# Changes to a minibinder for a Synechococcus protein

The target is the polymerase nucleotidyl transferase domain-containing protein from Synechococcus sp., or possibly one domain of it.

Target sequence: MQSQVEQIVQQATYWAVSQESILAAALVGSQARGTATAKSDIDLMFLARQPLHFRMSTDWLSKINWGDLYIESWEDKVYGVVWSRHVQLNASNPHRITVELSFGRLSWASITPLDTGTQQVVRDGCRILYDAEGHLSRLVRFVLSQYG

Starting binder, the first reference: MTPEERREAMLRALPVMKRKLAEIIRRSPGDKQRRDKALNALEMARLLYGKISEGSGEEYLPFFLALARDFENLEAQQ

The two are predicted to dock like this:
Amino acid sequence: MQSQVEQIVQQATYWAVSQESILAAALVGSQARGTATAKSDIDLMFLARQPLHFRMSTDWLSKINWGDLYIESWEDKVYGVVWSRHVQLNASNPHRITVELSFGRLSWASITPLDTGTQQVVRDGCRILYDAEGHLSRLVRFVLSQYG
Amino acid sequence: MTPEERREAMLRALPVMKRKLAEIIRRSPGDKQRRDKALNALEMARLLYGKISEGSGEEYLPFFLALARDFENLEAQQ
């Protein structure tokens, strides 16, 4: 039986694969590095041709199968060239789950040059979920080859 | 304020935000994070202007307000 975290990750991945303009997806942060607690966010990074297109609507959130959870609220944050929608699921009990859906351009994964922010994300934990054109695989290989 | 009045107000405000964001970008060469946030906001302003111009615009109000908050935060850092 999959954990609730893995079910959410799988369903977000299915949704991402269904989007023609999304070319890659990764689990990042504490869930990817194996240090997550019950209160840890689920951090997902998507590479898209036009990432800001997703910022201009919320209807796609309902196309992700959240199972028995419901979307209580969401808030967008901008981290430079990447933006993120922080979705609060089922905030009515102490097991509230936050899913961070981050969107960047394909160039976020460039290795010529490698952005120091991108490098840090990969070093901190990155599990490839979907990689239509090999952008994330090339990135991860490059970053890891530099350190060991 | 009517939906049409809101639409026109958004269409008037977005070019002003774009111009001011361009000034922030030009004056922030050594602050990569501020410059990148301003570039993101500038692109968002361009996209919203196009979308709002094509129709009623009312469905884009929450996204306009989010952009306005981003813009106000960027200006407040001066």

All structures and binding outcomes here are computed predictions, not measurements.

## Candidate 1: N40D

Binder Asn40, in helix 2, rests against target Val78. The predicted effect of N40D is much weaker binding. No reliable bound arrangement emerges, perhaps because a charge is costly to bury beside valine. The reference stays.

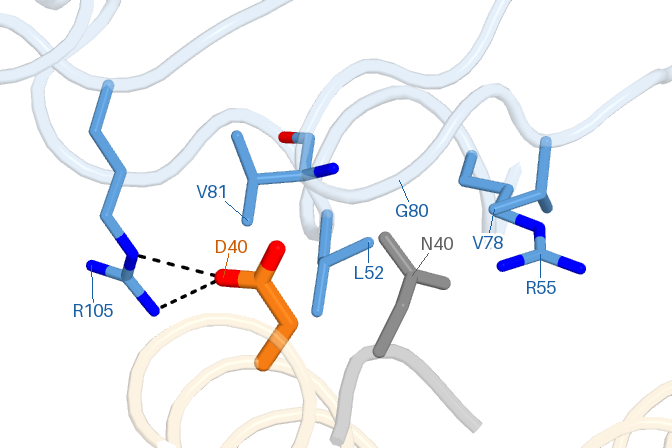
N40D, with the old side chain gray, the new one orange, and target residues including Val78 and Arg105 blue. Throughout, dashed lines are the polar contacts of just the one model drawn; the text counts only contacts that most of the models share.

## Candidate 2: L39A

Binder Leu39, in helix 2, has no consistent target contact. With L39A, the binder's predicted hold is essentially unchanged. Alanine makes no steady contact either, suggesting that the interface does not need bulk here. The change is not kept.

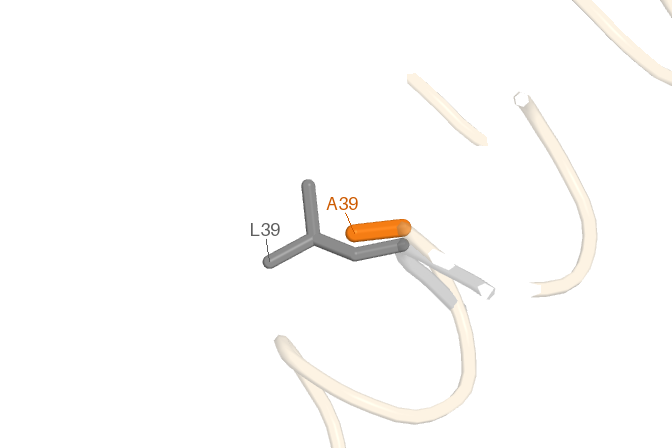
L39A, with no target residue near enough to draw.

## Candidate 3: F63W

Binder Phe63, in helix 3, lies against target Arg55, Met56, Ser57 and Thr58. F63W is classified as strongly affinity-reducing in the prediction. The complex becomes uncertain, possibly because the larger ring does not fit. The reference stands.

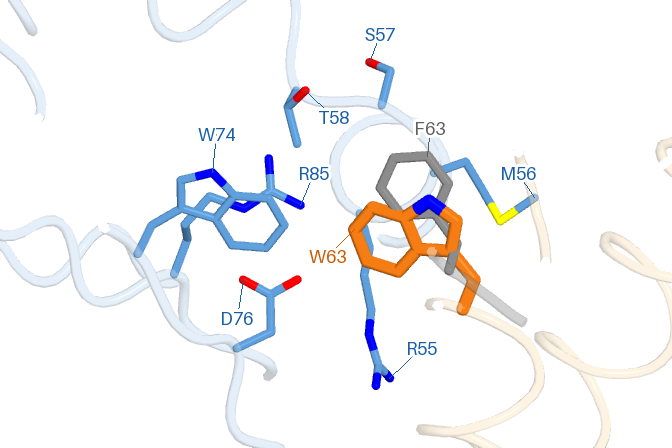
F63W beside target Arg55, Met56, Ser57 and Thr58.

## Candidate 4: L47K/Y60W

Binder Leu47 (helix 2) meets target Leu52 and Met56, while binder Tyr60 (helix 3) grazes that methionine. Here is what L47K/Y60W does: it sharply lowers predicted affinity. No dependable contacts can be read, and the pair is dropped. Lysine may suit this hydrophobic patch poorly, though tryptophan could also contribute.

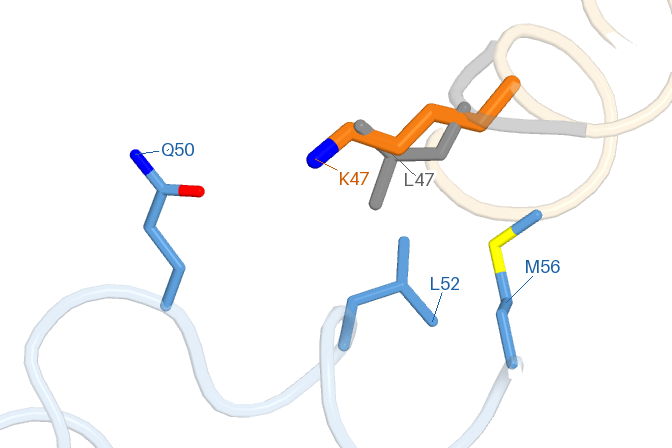
L47K beside target Gln50, Leu52 and Met56.

## Candidate 5: D36F/A66E

Binder Asp36 (helix 2) sits against target loop residues Gly80 and Val81, and binder Ala66 (helix 3) just reaches target Arg55. As a result of D36F/A66E, predicted affinity is lost. The binder's placement is uncertain, and the reference stays. Phenylalanine might crowd the loop, but this candidate cannot separate the changes.

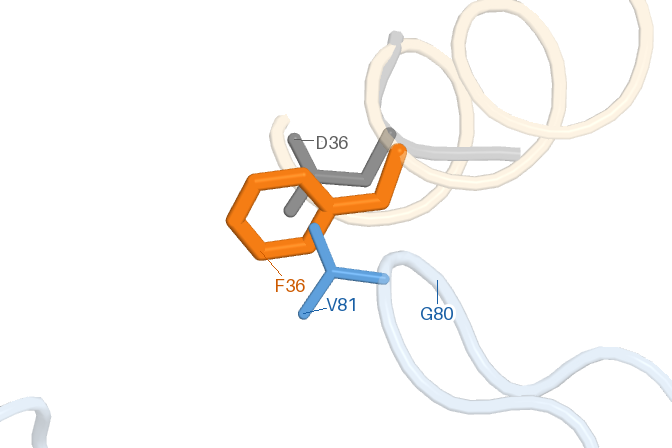
D36F overlaid on the reference pose, near target Gly80 and Val81.

## Candidate 6: N40K/E43G

In binder helix 2, Asn40 touches target Val78, while Glu43 contacts target Leu52 and forms a salt bridge with target Arg105. N40K/E43G is expected to make binding much weaker. No trustworthy complex results, and neither change is kept. Losing the bridge, adding positive charge and destabilizing the helix with glycine are all plausible causes.

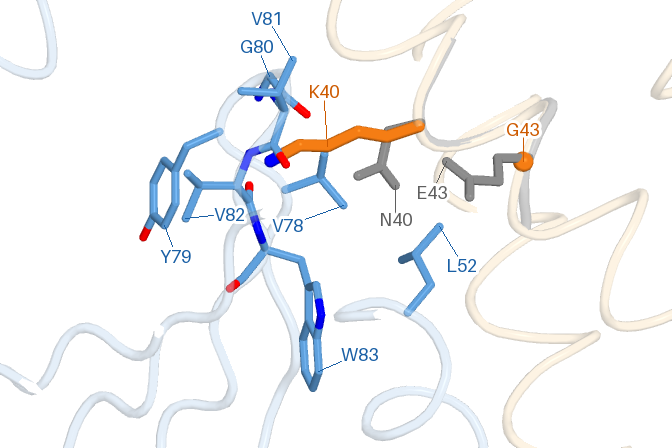
N40K/E43G overlaid on the reference pose, near target Leu52, Val78 and Val81.

## Candidate 7: E43M

Methionine replaces binder Glu43, the partner of target Leu52 and Arg105. With E43M, the modelled hold loosens. The new contacts are unresolved, but methionine cannot form a salt bridge, which probably accounts for the loss. The reference keeps glutamate.

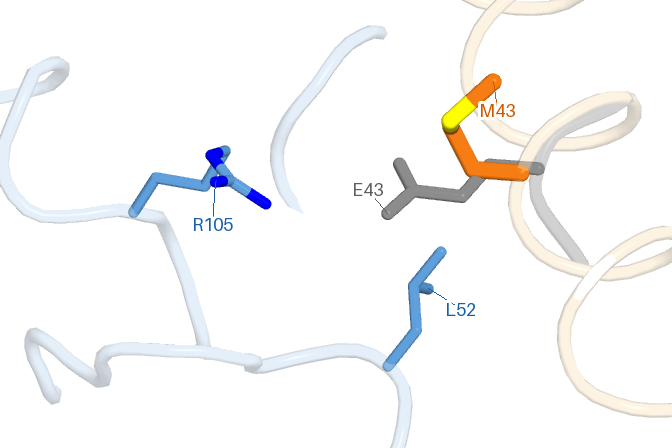
E43M beside target Leu52 and Arg105.

## Candidate 8: K51M/F63E

Binder Lys51 (helix 2) leans on target Met56, and binder Phe63 covers target Arg55 through Thr58. The computed classification of K51M/F63E is strongly affinity-reducing. The binder has no clear placement, and the pair is discarded. A carboxylate may be unfavorable where the ring sat, although the methionine's share is unknown.

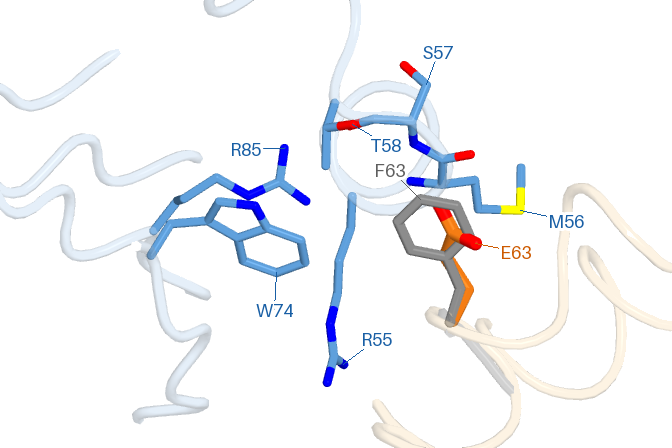
F63E overlaid on the reference pose, near target Arg55, Met56 and Thr58.

## Candidate 9: M44G

Binder Met44, in helix 2, nestles against target Arg55 and Met56. What M44G does is greatly lower expected affinity. No reliable interface remains to inspect. Glycine probably costs both side-chain packing and helix stability, and the reference is retained.

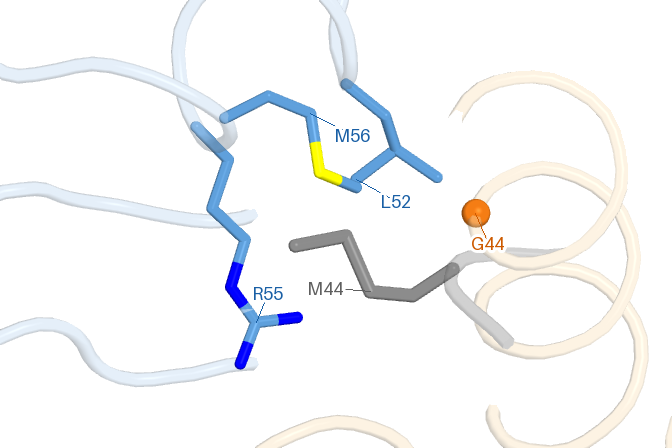
M44G beside target Leu52, Arg55 and Met56.

## Candidate 10: F63P

Proline replaces binder Phe63, which spans target Arg55 through Thr58. As a result of F63P, predicted affinity is neither appreciably gained nor lost. Proline contacts only target Met56, but binder Met44 gains contact with target Leu52, and binder Tyr60 settles against target Met56. This packing may compensate for the missing ring. The change is not adopted.

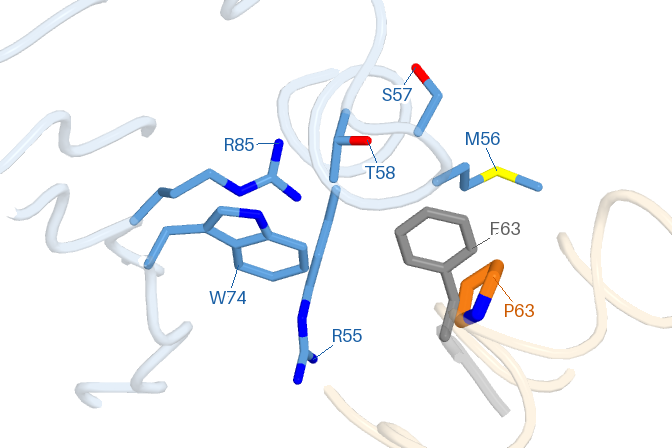
F63P beside target Arg55, Met56, Ser57 and Thr58.

## Candidate 11: L47V/K51L

Binder Leu47 and Lys51 both touch target Met56, and the leucine also meets target Leu52. The computed effect of L47V/K51L is much weaker binding. The bound geometry is unclear, and the reference stays. Valine's shorter reach and lower helix propensity could matter, as could losing the lysine.

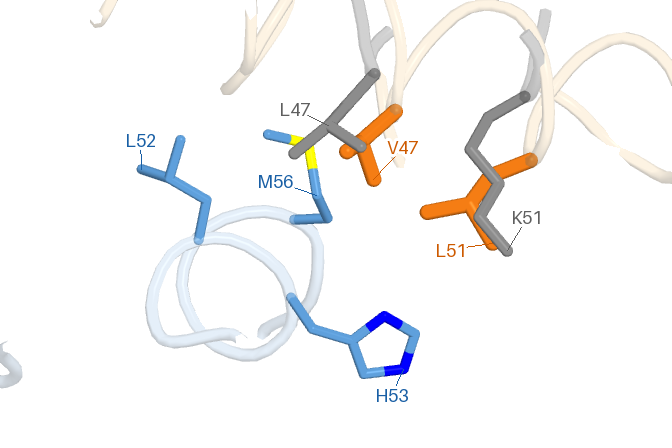
L47V/K51L beside target Leu52, His53 and Met56.

## Candidate 12: E43K

This change reverses the charge of binder Glu43, which contacts target Leu52 and Arg105. With E43K, the predicted hold loosens greatly. No convincing complex forms, and the change is dropped. Repulsion from the arginine, on top of a lost bridge, would explain why lysine fares worse than neutral methionine.

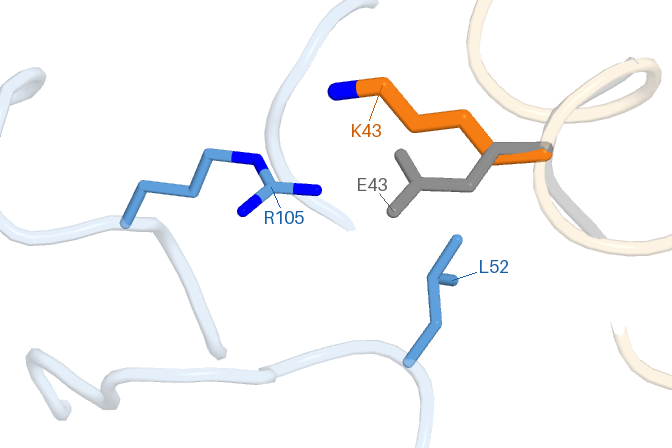
E43K overlaid on the reference pose, near target Leu52 and Arg105.

## Candidate 13: D36N/K37R

In binder helix 2, Asp36 meets target Gly80 and Val81, while Lys37 brushes target Val78 and Gly80. The prediction classes D36N/K37R as strongly affinity-reducing. The contacts are too uncertain to explain why, and either the lost negative charge or the bulkier arginine could be responsible. Neither change is kept.

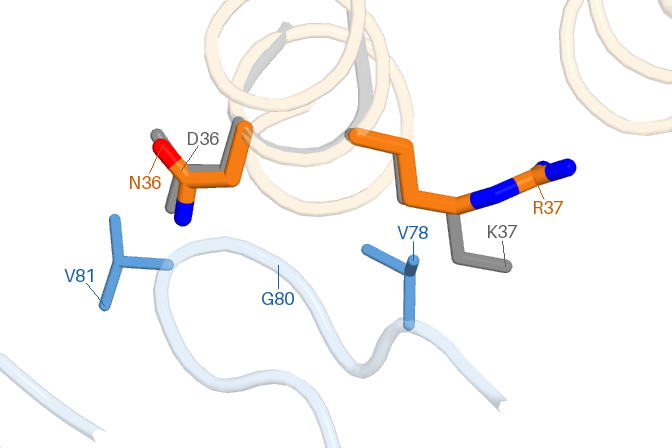
D36N/K37R overlaid on the reference pose, near target Val78, Gly80 and Val81.

## Candidate 14: L39A/S56G

Binder Leu39 (helix 2) and Ser56 (in a loop) both lack steady target contacts. Here is what L39A/S56G does: it raises predicted affinity. The new residues also lack such contacts, so the interface offers no explanation. Since L39A alone is about neutral, the gain probably comes from S56G or the combination, perhaps because glycine eases the turn between helices. This candidate becomes the reference.

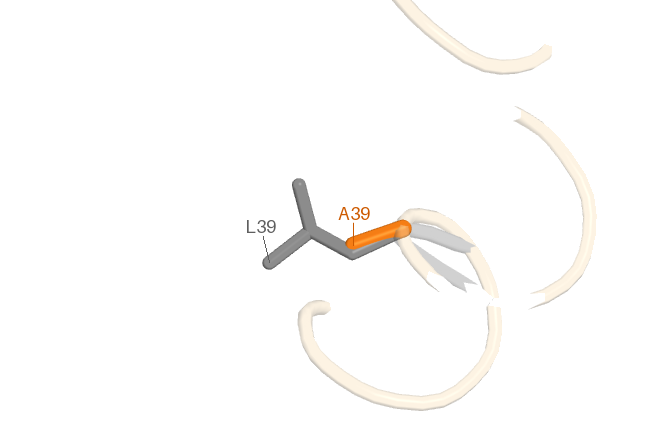
L39A, with no target residue within drawing range.

## Candidate 15: R46S

Binder Arg46, in helix 2, makes no lasting target contact. As a result of R46S, computed affinity is gained. Serine makes none either, so contacts do not explain the result. Less positive charge may help a helix that faces target Arg55 and Arg105. R46S joins L39A/S56G in the reference.

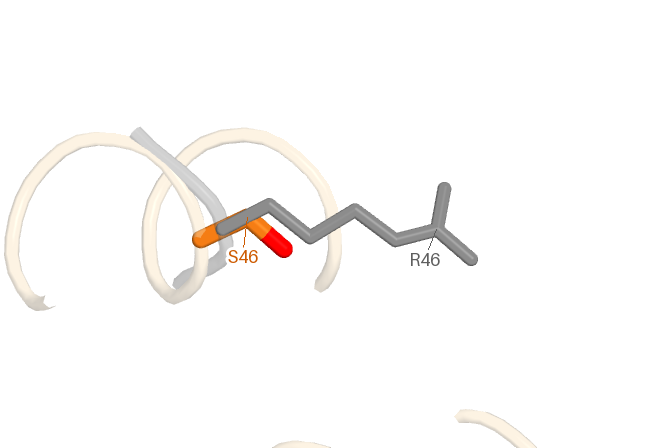
R46S, with no target residue close enough to show.

## Candidate 16: A66E

In the current reference, binder Ala66 (helix 3) lightly touches target Arg55 and Asp76. The predicted effect of A66E is much stronger binding. Glu66 forms a salt bridge with target Arg55, and the binder shifts. Binder Lys32 gains a hydrogen bond to the backbone of target Ser107 and lies against target Ser107 and Pro113. Binder Asp36 leaves target Gly80, while binder Lys37 and Asn40 leave target Val78.

The new bridge and contacts apparently outweigh those losses. This also points to D36F as the liability in candidate 5, though the background sequence differs. A66E is carried into the reference.

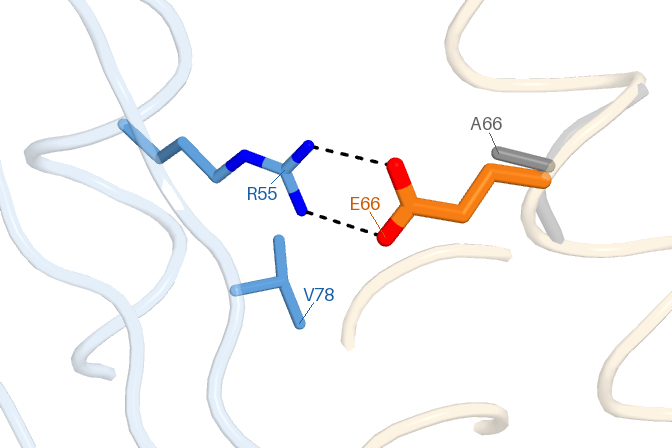
A66E near target Arg55 and Val78, with the previous binder overlaid on the new pose.

## Candidate 17: K37Y

Binder Lys37, in helix 2, now rests on target Val81. With K37Y, the modelled hold is about the same. Tyrosine reaches both Gly80 and Val81 of the target, but the added contact seems to contribute little. The reference keeps lysine.

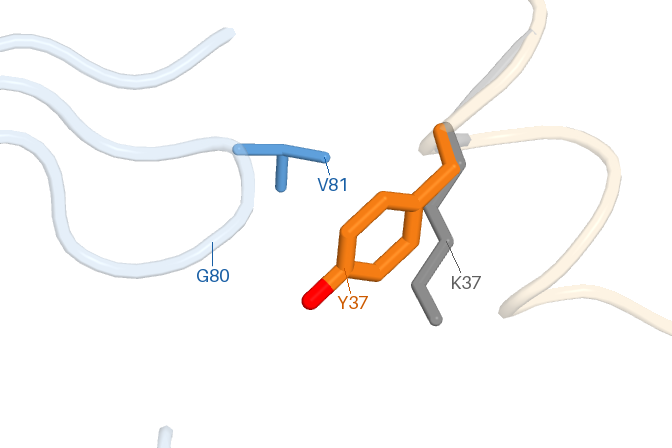
K37Y beside target Gly80 and Val81.

## Final design: L39A/R46S/S56G/A66E

Candidate 16 is the best overall, with a confidently modelled interface and much stronger predicted binding than the start.

Final sequence: MTPEERREAMLRALPVMKRKLAEIIRRSPGDKQRRDKAANALEMASLLYGKISEGGGEEYLPFFLELARDFENLEAQQ

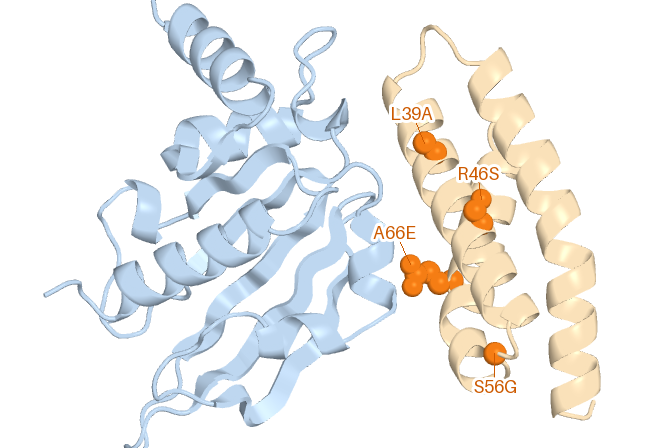
The final complex, with the target pale blue, the binder pale orange and the side chains of L39A/R46S/S56G/A66E as orange spheres.

## What this target wants from a binder

The predictions favor acidic side chains opposite the target's arginines: binder Glu43 for Arg105 and binder Glu66 for Arg55. Binder Lys32 supplies the opposite pairing with target Asp115. In the final model, binder Asp36 and Asn40 add hydrogen bonds to target Ser107 and Arg105, respectively.

They also favor nonpolar cover for the target's hydrophobic patch. Binder Met44 and Leu47 meet target Leu52, while binder Leu48, Tyr60 and Phe63 surround target Met56. Binder position 63 tolerates proline but not tryptophan, and tyrosine at binder position 37 brings no clear benefit. Outside the steady contacts, binder Ser46 and the Ala39/Gly56 pair are preferred.

The predictions argue against methionine or lysine at binder position 43, aspartate at 40 and glycine at 44. Every pair that alters binder Asp36, Leu47 or Lys51 also lowers predicted affinity, so these positions deserve caution, although none is tested alone.